# Reshaping a minibinder against a bacterial DUF1018 protein

The target is a bacterial DUF1018 domain-containing protein, and the sequence here may be just one domain of it. Its binding site is mostly helical, with some loop, and faces an 86-residue helical minibinder. All the structures and binding effects described are computed, and none has been measured at the bench.

Target sequence: MTVKQKAYKKSLIQQVHVSQKYQEYYKENKEDYRSKLQEHFGESSSKDMNIEQLLVLEKWLNYDLPDLPIIKDRSKDATEAQITLIHQLWDRYAKDTSQKALRAFIAKITKNTYLHLDKLSKADATKCILALKNTLKEL

Starting binder: NLFAAFARVLYNSGRDAGVPDEENDRLLRSFILTQARVEADHAEGKISDEEAREQLRELLEINAVVVEFQGKGAEEARALLAEFDN

Structure prediction before any mutation:
């Protein structure tokens, strides 16, 4: 992300936070705000959103429209490398290498249930990799 | 904001014309999402200033035609498109 893109993203976050709807309600109702961001964008904070998502959020808050589109950022999904590494670490760590056992482990670590590993977020994939690496380090 | 005013004209047009709420909401969501994508592509350097302007104009024009077909708000939609052209 370039310096211009970083500055633009920061400007969008500022526009979100100075909006009337944010100032009058969501500033004091942060749990509702986080729930909205998670439902519509798959993120718990505007700081983690990309430019397209922030533009949608800014428009919703400033256009005062009745409905917020559901748009989740696919660029926040785990990379093939992360998923491969999870599988490689799991094969070295687990006595039961079944996919059911792997999904149960992922749910324990991330507090999220995934039916398919290619749907992991980058953040949750990182948590899983760190947890598995720490287990292997102790071996 | 010109696009905010247009979005209101678009939504009110469908509501006044009796478009079912689900269809009207879908049209509004498509407008908002398309605008955001063009603006993001521009901010990310994927399209030029002129390409972004052309795509935003096309978004307004397509939806102005929709408003005309619905028969409510066409004058307001065309006024906003004319304002964009200036």

At the outset, the binder's first helix rests against target Tyr63 and Pro66. Its second helix runs along target Glu52, Leu55, Val56 and Lys59, with the far end reaching Gln5 and Tyr8. Each candidate makes substitutions in the working design, the best binder so far, and is compared with it.

## Candidate 1

A4E, Q35Y and A36R come together. Binder Ala4 rests on target Tyr63, Gln35 hydrogen-bonds to that tyrosine and lies against target Lys59, and Ala36 sits on target Leu55 and Val56. The combination is predicted to be strongly deleterious and is dropped. No reliable pose emerges, so crowding by the larger side chains is only a guess.

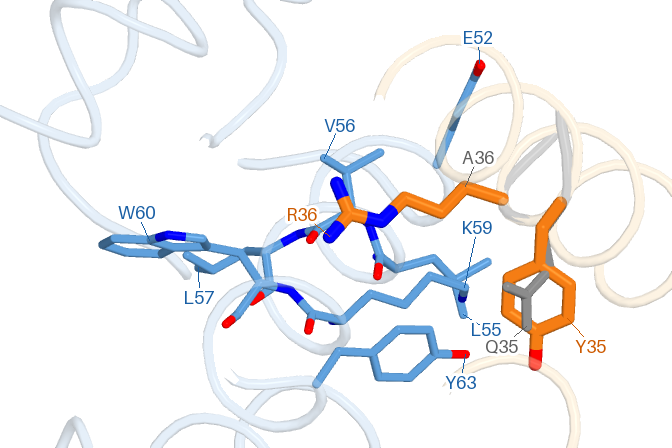
A36R and Q35Y are overlaid on the earlier pose near target Leu55, Val56, Lys59 and Tyr63, with old side chains gray, new ones orange and target residues blue. Here and below, any dashes link polar atoms that lie close in one sampled model; some don't hold up in repeat predictions, and the text doesn't count them.

## Candidate 2

E23R and F69N change binder positions in the second and third helices, neither in steady contact with the target. The calculation favors the pair, and this becomes the working design. Asn69 hydrogen-bonds to target Gln88 and makes a backbone hydrogen bond with target Arg92, while Arg23 only grazes the helix bearing target Glu80. The new polar contacts are the likelier explanation, though neither substitution is tested alone.

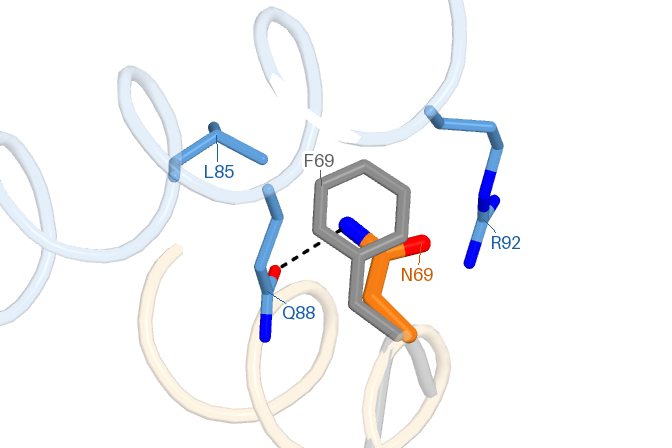
F69N is shown by target Leu85, Gln88 and Arg92, with the old binder laid onto the new pose.

## Candidate 3

R26M replaces an arginine salt-bridged to target Glu80, and A36L enlarges the alanine on target Leu55 and Val56. The modelled interface deteriorates sharply, so neither is kept. Met26 still touches Glu80 but cannot pair with its charge. Leu36 reaches target Lys59, while binder Ala4, Leu28 and Ile32 each lose a contact. The missing bridge, a helix nudged by the leucine, or both could be responsible.

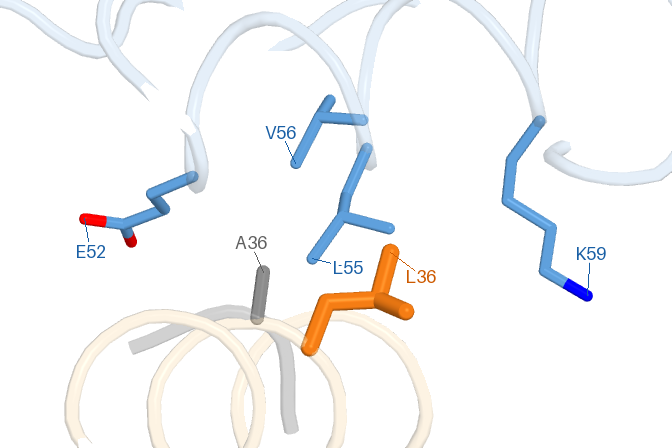
A36L is shown among target Glu52, Leu55, Val56 and Lys59.

## Candidate 4

This candidate combines F3L, R26I and A40L. Binder Phe3 brushes target Tyr63, Arg26 pairs with target Glu80, and Ala40 lies against target Glu52. The set is expected to hurt badly and is discarded. The binder cannot be placed with confidence; loss of the charge pair and extra bulk at position 40 are both plausible causes.

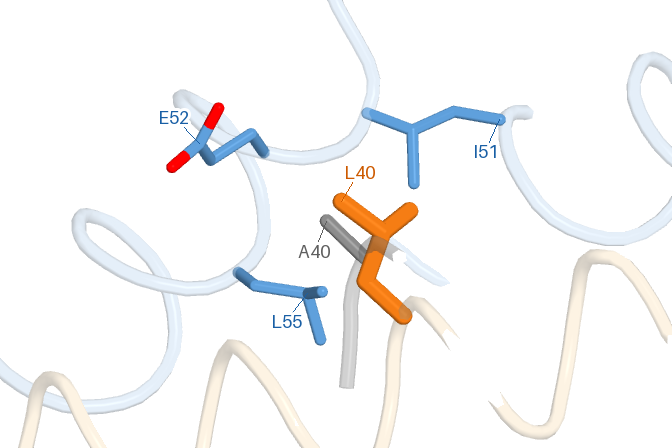
A40L appears beside target Ile51, Glu52 and Leu55.

## Candidate 5

A40R alters the alanine on target Glu52, I62M the isoleucine on target Ala81 and Gln82, and N69G the asparagine bonded to target Gln88 and Arg92. The calculation strongly disfavors them, leaving the working design unchanged. There is no trustworthy pose to inspect. Arginine might have paired with Glu52, but may simply not fit, and glycine both removes a hydrogen-bonding side chain and tends to loosen helices.

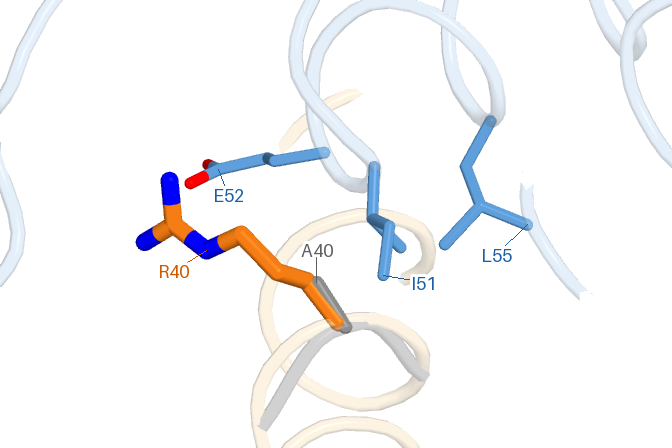
A40R is overlaid on the earlier pose near target Ile51, Glu52 and Leu55.

## Candidate 6

L27M alone changes the leucine lying on target Glu80 and Ala81. It is predicted to be neutral, and leucine stays. Methionine keeps both contacts and adds target Thr84, suggesting that a similarly sized nonpolar side chain serves about as well, even with the longer reach.

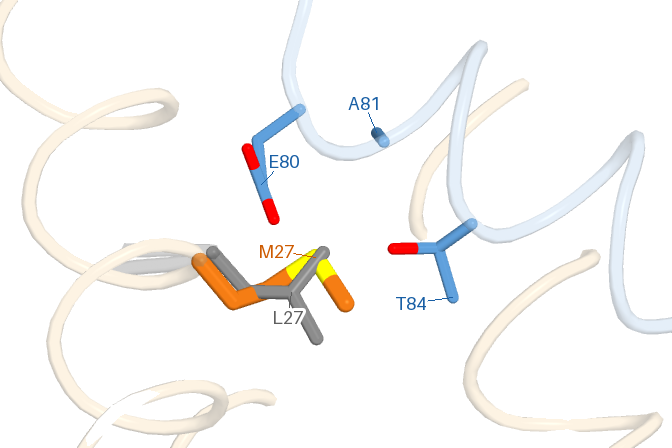
L27M is shown with target Glu80, Ala81 and Thr84.

## Candidate 7

L27D changes the same leucine, and I32F replaces an isoleucine nestled against target Lys59, Tyr63 and Leu65. The pair is expected to hurt and is not retained. Asp27 hardly reaches target Glu80, and Phe32 has no contact with Leu65. An acid beside Glu80 may be repelled, and a flat ring may fit less well than the branched isoleucine.

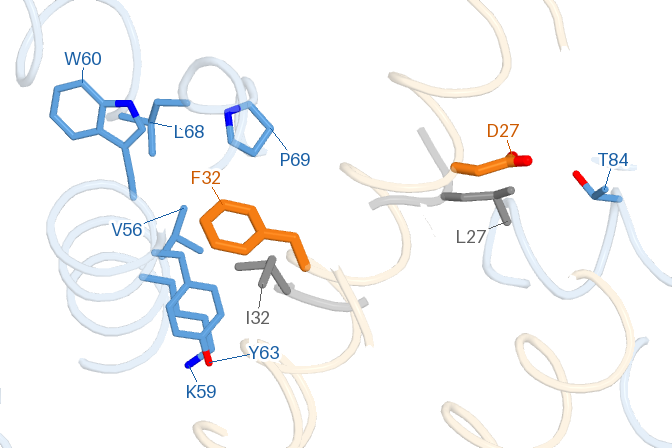
I32F and L27D are drawn with target Val56, Lys59, Tyr63 and Thr84.

## Candidate 8

Here the substitutions are S30D, L33I and V65E. Binder Ser30 hydrogen-bonds to the backbone of target Glu80, Leu33 touches target Val56 and Pro69, and Val65 meets target Leu85. The modelled interface improves, and all three enter the working design.

Glu65 keeps the Leu85 contact and adds a salt bridge to target Lys133. Asp30 preserves the backbone bond and gains target Thr79, although it lies near the like charge of Glu80, while Ile33 keeps only Pro69. The new bridge may outweigh these possible costs, but the contributions cannot be separated.

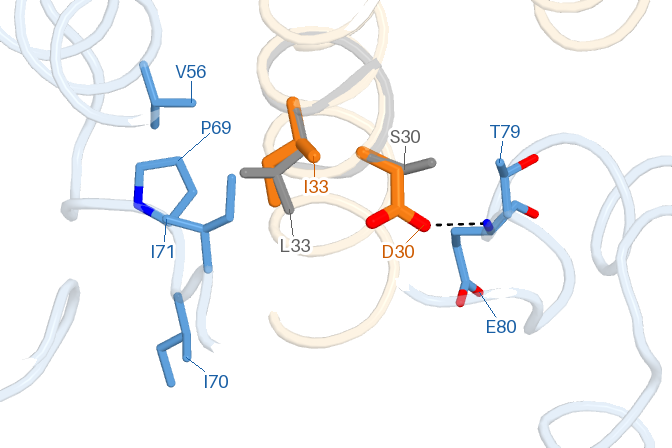
S30D and L33I appear with target Val56, Pro69, Thr79 and Glu80.

## Candidate 9

N63I and Q70T alter third-helix residues that only skim target Ala81 and Gln88, respectively. They are disfavored by the calculation and set aside. Neither new side chain holds a steady contact, and binder Ile62 loses target Gln82 and Leu85. These peripheral positions may help seat the helix.

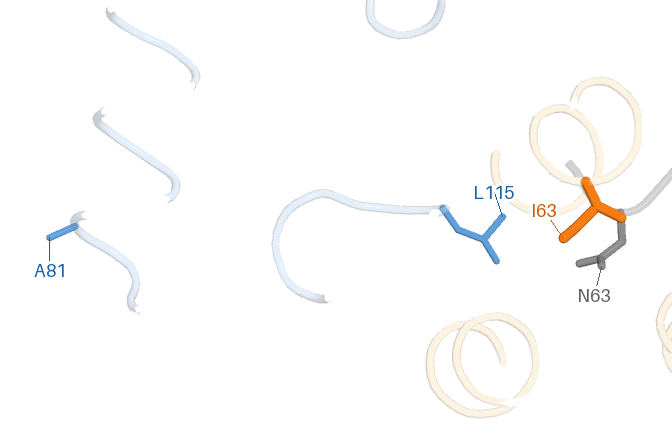
N63I is shown with target Ala81 and Leu115.

## Candidate 10

R29F replaces the arginine against target Pro69, and A40I the alanine now touching target Ile51 and Glu52. The result is predicted to be severely deleterious, and the working design stands. With no dependable pose, the cause is uncertain, though a branched side chain may be too large for position 40.

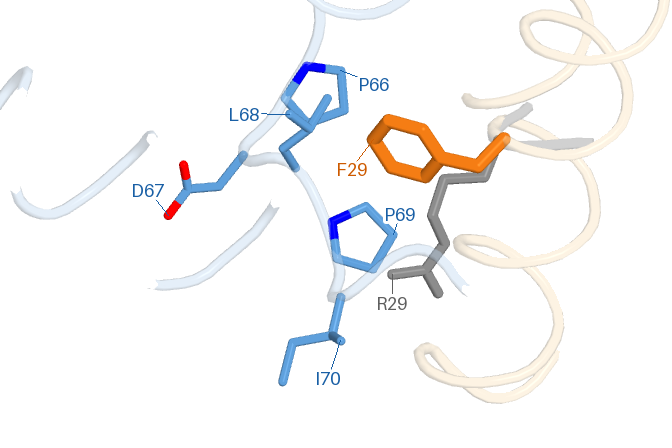
R29F is drawn beside the target stretch from Pro66 to Ile70.

## Candidate 11

R23N, K46E and N69L are tried together. Binder Arg23 now leans on target Glu80, Lys46 sits in a loop without a steady partner, and Asn69 hydrogen-bonds to target Gln88 and Arg92. The calculation heavily disfavors the set, and none is kept. Leu69 lies against target Leu85, Gln88 and Arg92 without those bonds, Asn23 disengages, and binder Val66 loses its backbone bond with Gln88. Nonpolar contact seems a poor replacement for this polar network, although the altered charges may also matter.

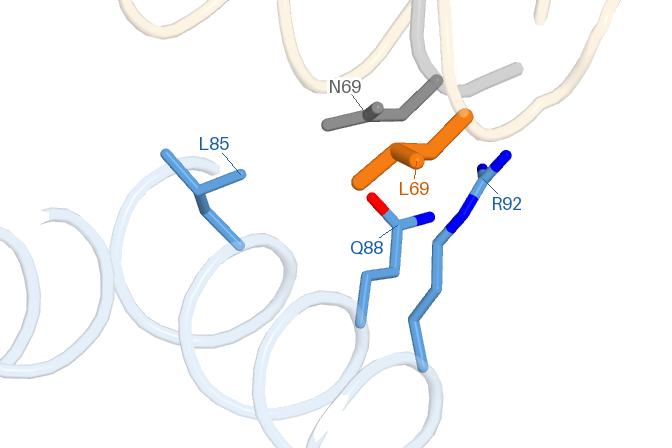
N69L is shown among target Leu85, Gln88 and Arg92.

## Candidate 12

L27A shortens the leucine on target Glu80 and Ala81, while Q35H replaces the glutamine that touches target Lys59 and bonds to target Tyr63. The modelled interface deteriorates, and both are dropped. Ala27 no longer reaches Ala81, and His35 keeps Lys59 but lacks the hydrogen bond. Either loss could explain the result.

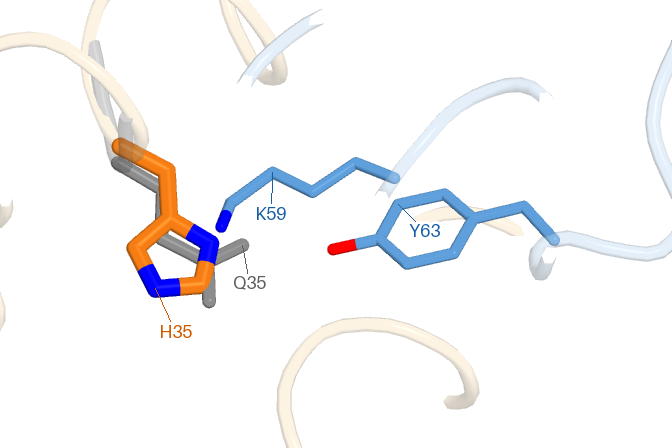
Q35H appears with target Lys59 and Tyr63.

## Candidate 13

R23N changes the arginine on target Glu80, A40L the alanine on target Ile51 and Glu52, and E65G the glutamate engaging target Leu85 and Lys133. Together they are expected to hurt greatly and go no further. The binder shifts, with Leu40 now on target Tyr8 and Ile51, and neither Asn23 nor Gly65 in steady contact. Binder Ala7, Arg26 and Leu27 also lose contacts. Added bulk may displace a binder that has also lost an anchoring salt bridge.

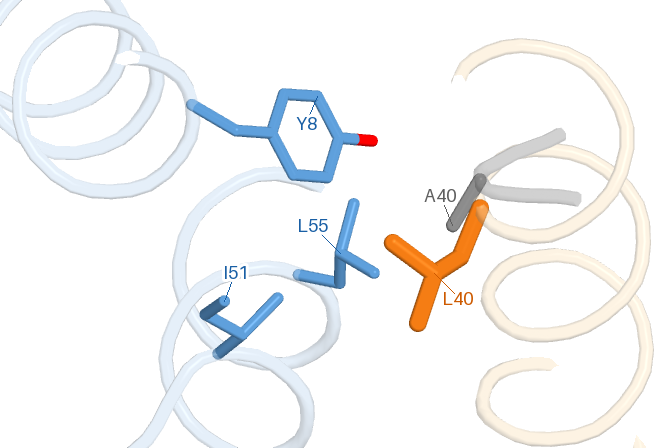
A40L is shown by target Tyr8, Ile51 and Leu55, with the old binder laid onto the new pose.

## Candidate 14

A4Y and R8K change residues that rest on and brush target Tyr63, respectively, and A40F puts a ring where alanine meets target Ile51 and Glu52. The combination is strongly disfavored by the calculation and is not adopted. Tyr4 adds target Asn62 and Phe40 keeps both neighbors, but Lys8 disengages and binder Ala36 loses target Val56. These modest changes hardly explain so large an effect; perhaps the ring props the second helix away.

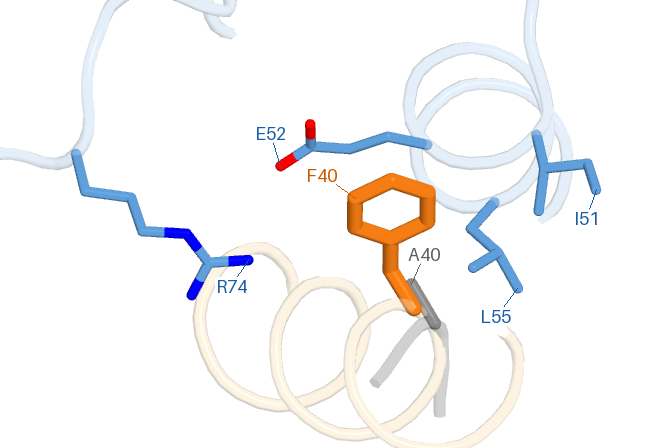
A40F is drawn with target Ile51, Glu52, Leu55 and Arg74.

## Candidate 15

E44L replaces a glutamate near the end of the second helix that makes a backbone hydrogen bond with target Gln5. The modelled interface fares about the same, so glutamate remains. Leu44 only grazes target Gln5 and Ile51, which suggests that the bond at this edge contributes little.

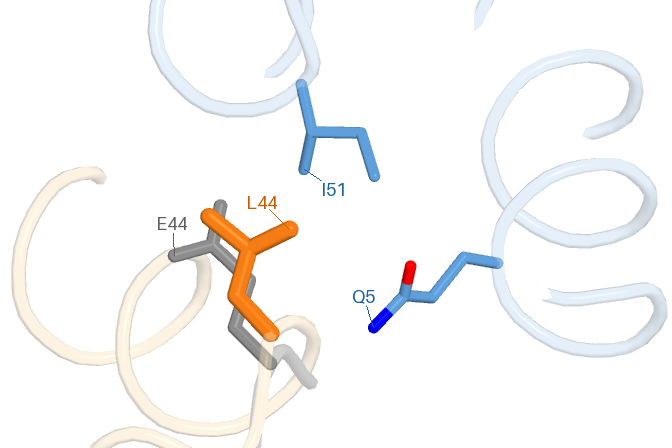
E44L appears near target Gln5 and Ile51.

## Candidate 16

A4K changes the alanine on target Tyr63, R26L the arginine bridged to target Glu80, and L27N the leucine on target Glu80 and Ala81. The set is predicted to be deleterious and is left behind. Lys4 gains a hydrogen bond to the backbone of target Asn62, but Leu26 touches Glu80 without a bridge and Asn27 makes only glancing contacts. Binder Arg23 takes over the pairing with Glu80, apparently without making up the losses.

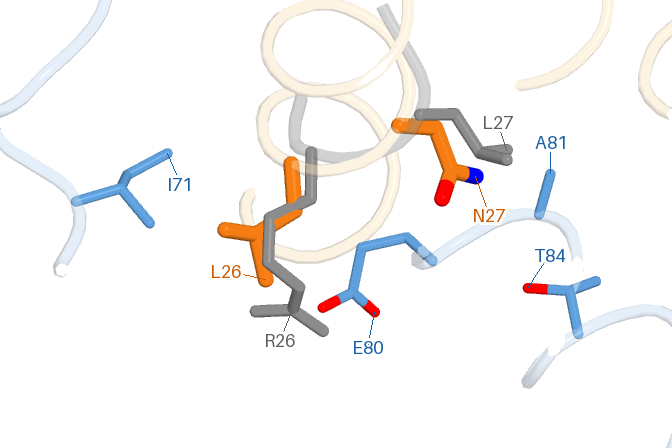
L27N and R26L are shown with target Ile71, Glu80, Ala81 and Thr84.

## Candidate 17

A4I and A40E enlarge two alanines, the first on target Tyr63 and the second on target Ile51 and Glu52. The modelled interface deteriorates markedly, and both alanines stay. The binder moves: Ile4 has no steady partner, Glu40 lands on target Gln5, and binder Ala7, Leu28 and Ile32 lose contacts. Size at position 40 is again a suspect, perhaps compounded by repulsion from Glu52.

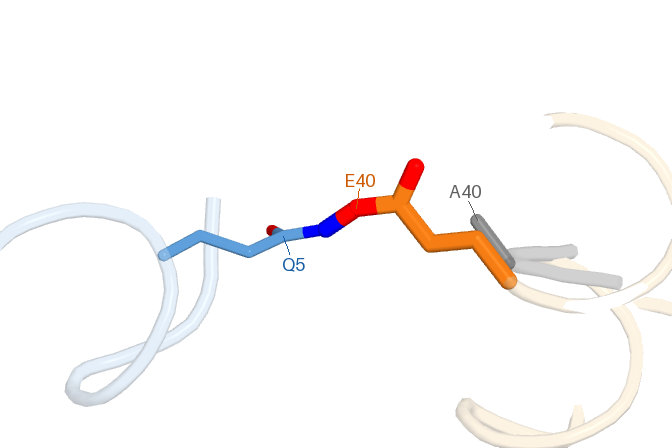
A40E is shown by target Gln5, with the old binder laid onto the new pose.

## Candidate 18

T34E changes a second-helix threonine with no steady target contact. It is predicted to be beneficial and joins the working design. Glu34 lies against target Thr79 and forms a salt bridge with target Lys122, while binder Asp25 gains contact with target Leu68. The gain belongs to this one substitution, probably because the longer, acidic side chain reaches a positive charge.

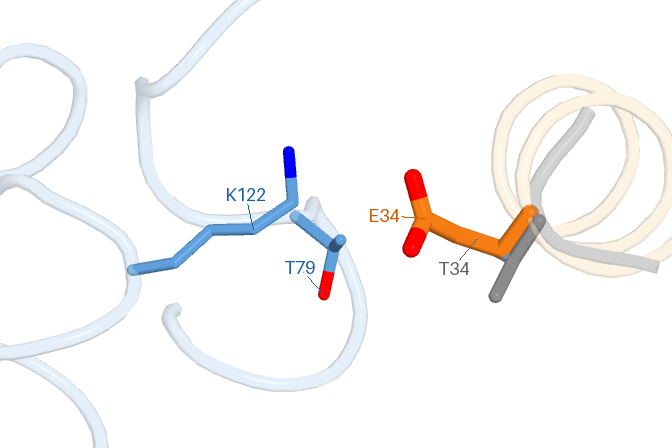
T34E is drawn with target Thr79 and Lys122.

## What this target wants from a binder

Candidate 18 is the best design overall, and the calculation favors it by a wide margin over the start. It carries E23R, S30D, L33I, T34E, V65E and F69N, and its interface is confidently predicted.

Final binder: NLFAAFARVLYNSGRDAGVPDERNDRLLRDFIIEQARVEADHAEGKISDEEAREQLRELLEINAEVVENQGKGAEEARALLAEFDN

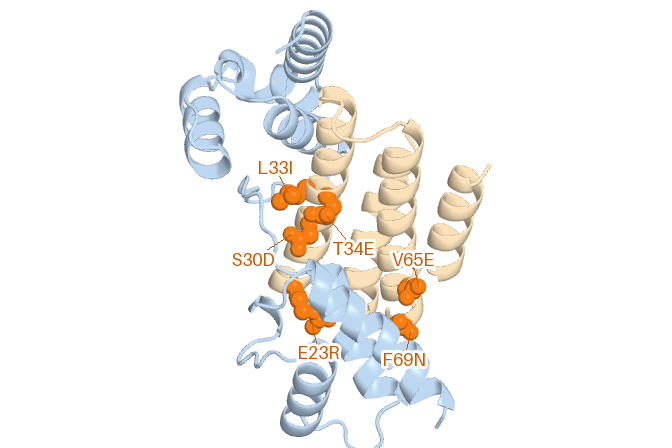
The whole final complex shows the target in pale blue and the binder in pale orange, with side chains that differ from the start as orange spheres.

The predictions favor a closely seated second helix. Binder Ala36 on target Leu55 and Val56, and Ala40 on target Glu52, appear to need small side chains. Every candidate enlarging either is strongly disfavored, whatever the chemistry, although each also carries other substitutions. Nearby, the favored design keeps aliphatic Ile32, Gln35 bonded to target Tyr63, and Glu39 paired with target Lys59, the last never varied. First-helix Ala4 and Ala7 also rest on Tyr63.

Elsewhere, the predictions favor complementary charges: binder Arg26 for target Glu80, Glu34 for target Lys122, and Glu65 for target Lys133, with only Glu34 tested in isolation. Binder position 27 suits leucine or methionine against target Ala81, and serine or aspartate at position 30 can bond to the Glu80 backbone. On the third helix, nonpolar Ile62 and Val66 cover target Ala81 and its neighbors, while Asn69 supplies an amide for target Gln88.

The calculations argue against bulk at binder positions 36 and 40, a nonpolar residue at 26, a small or polar one at 27, and giving up the hydrogen bonds at 35 and 69. They favor keeping the close packing intact and reaching polar target residues from positions with room to spare.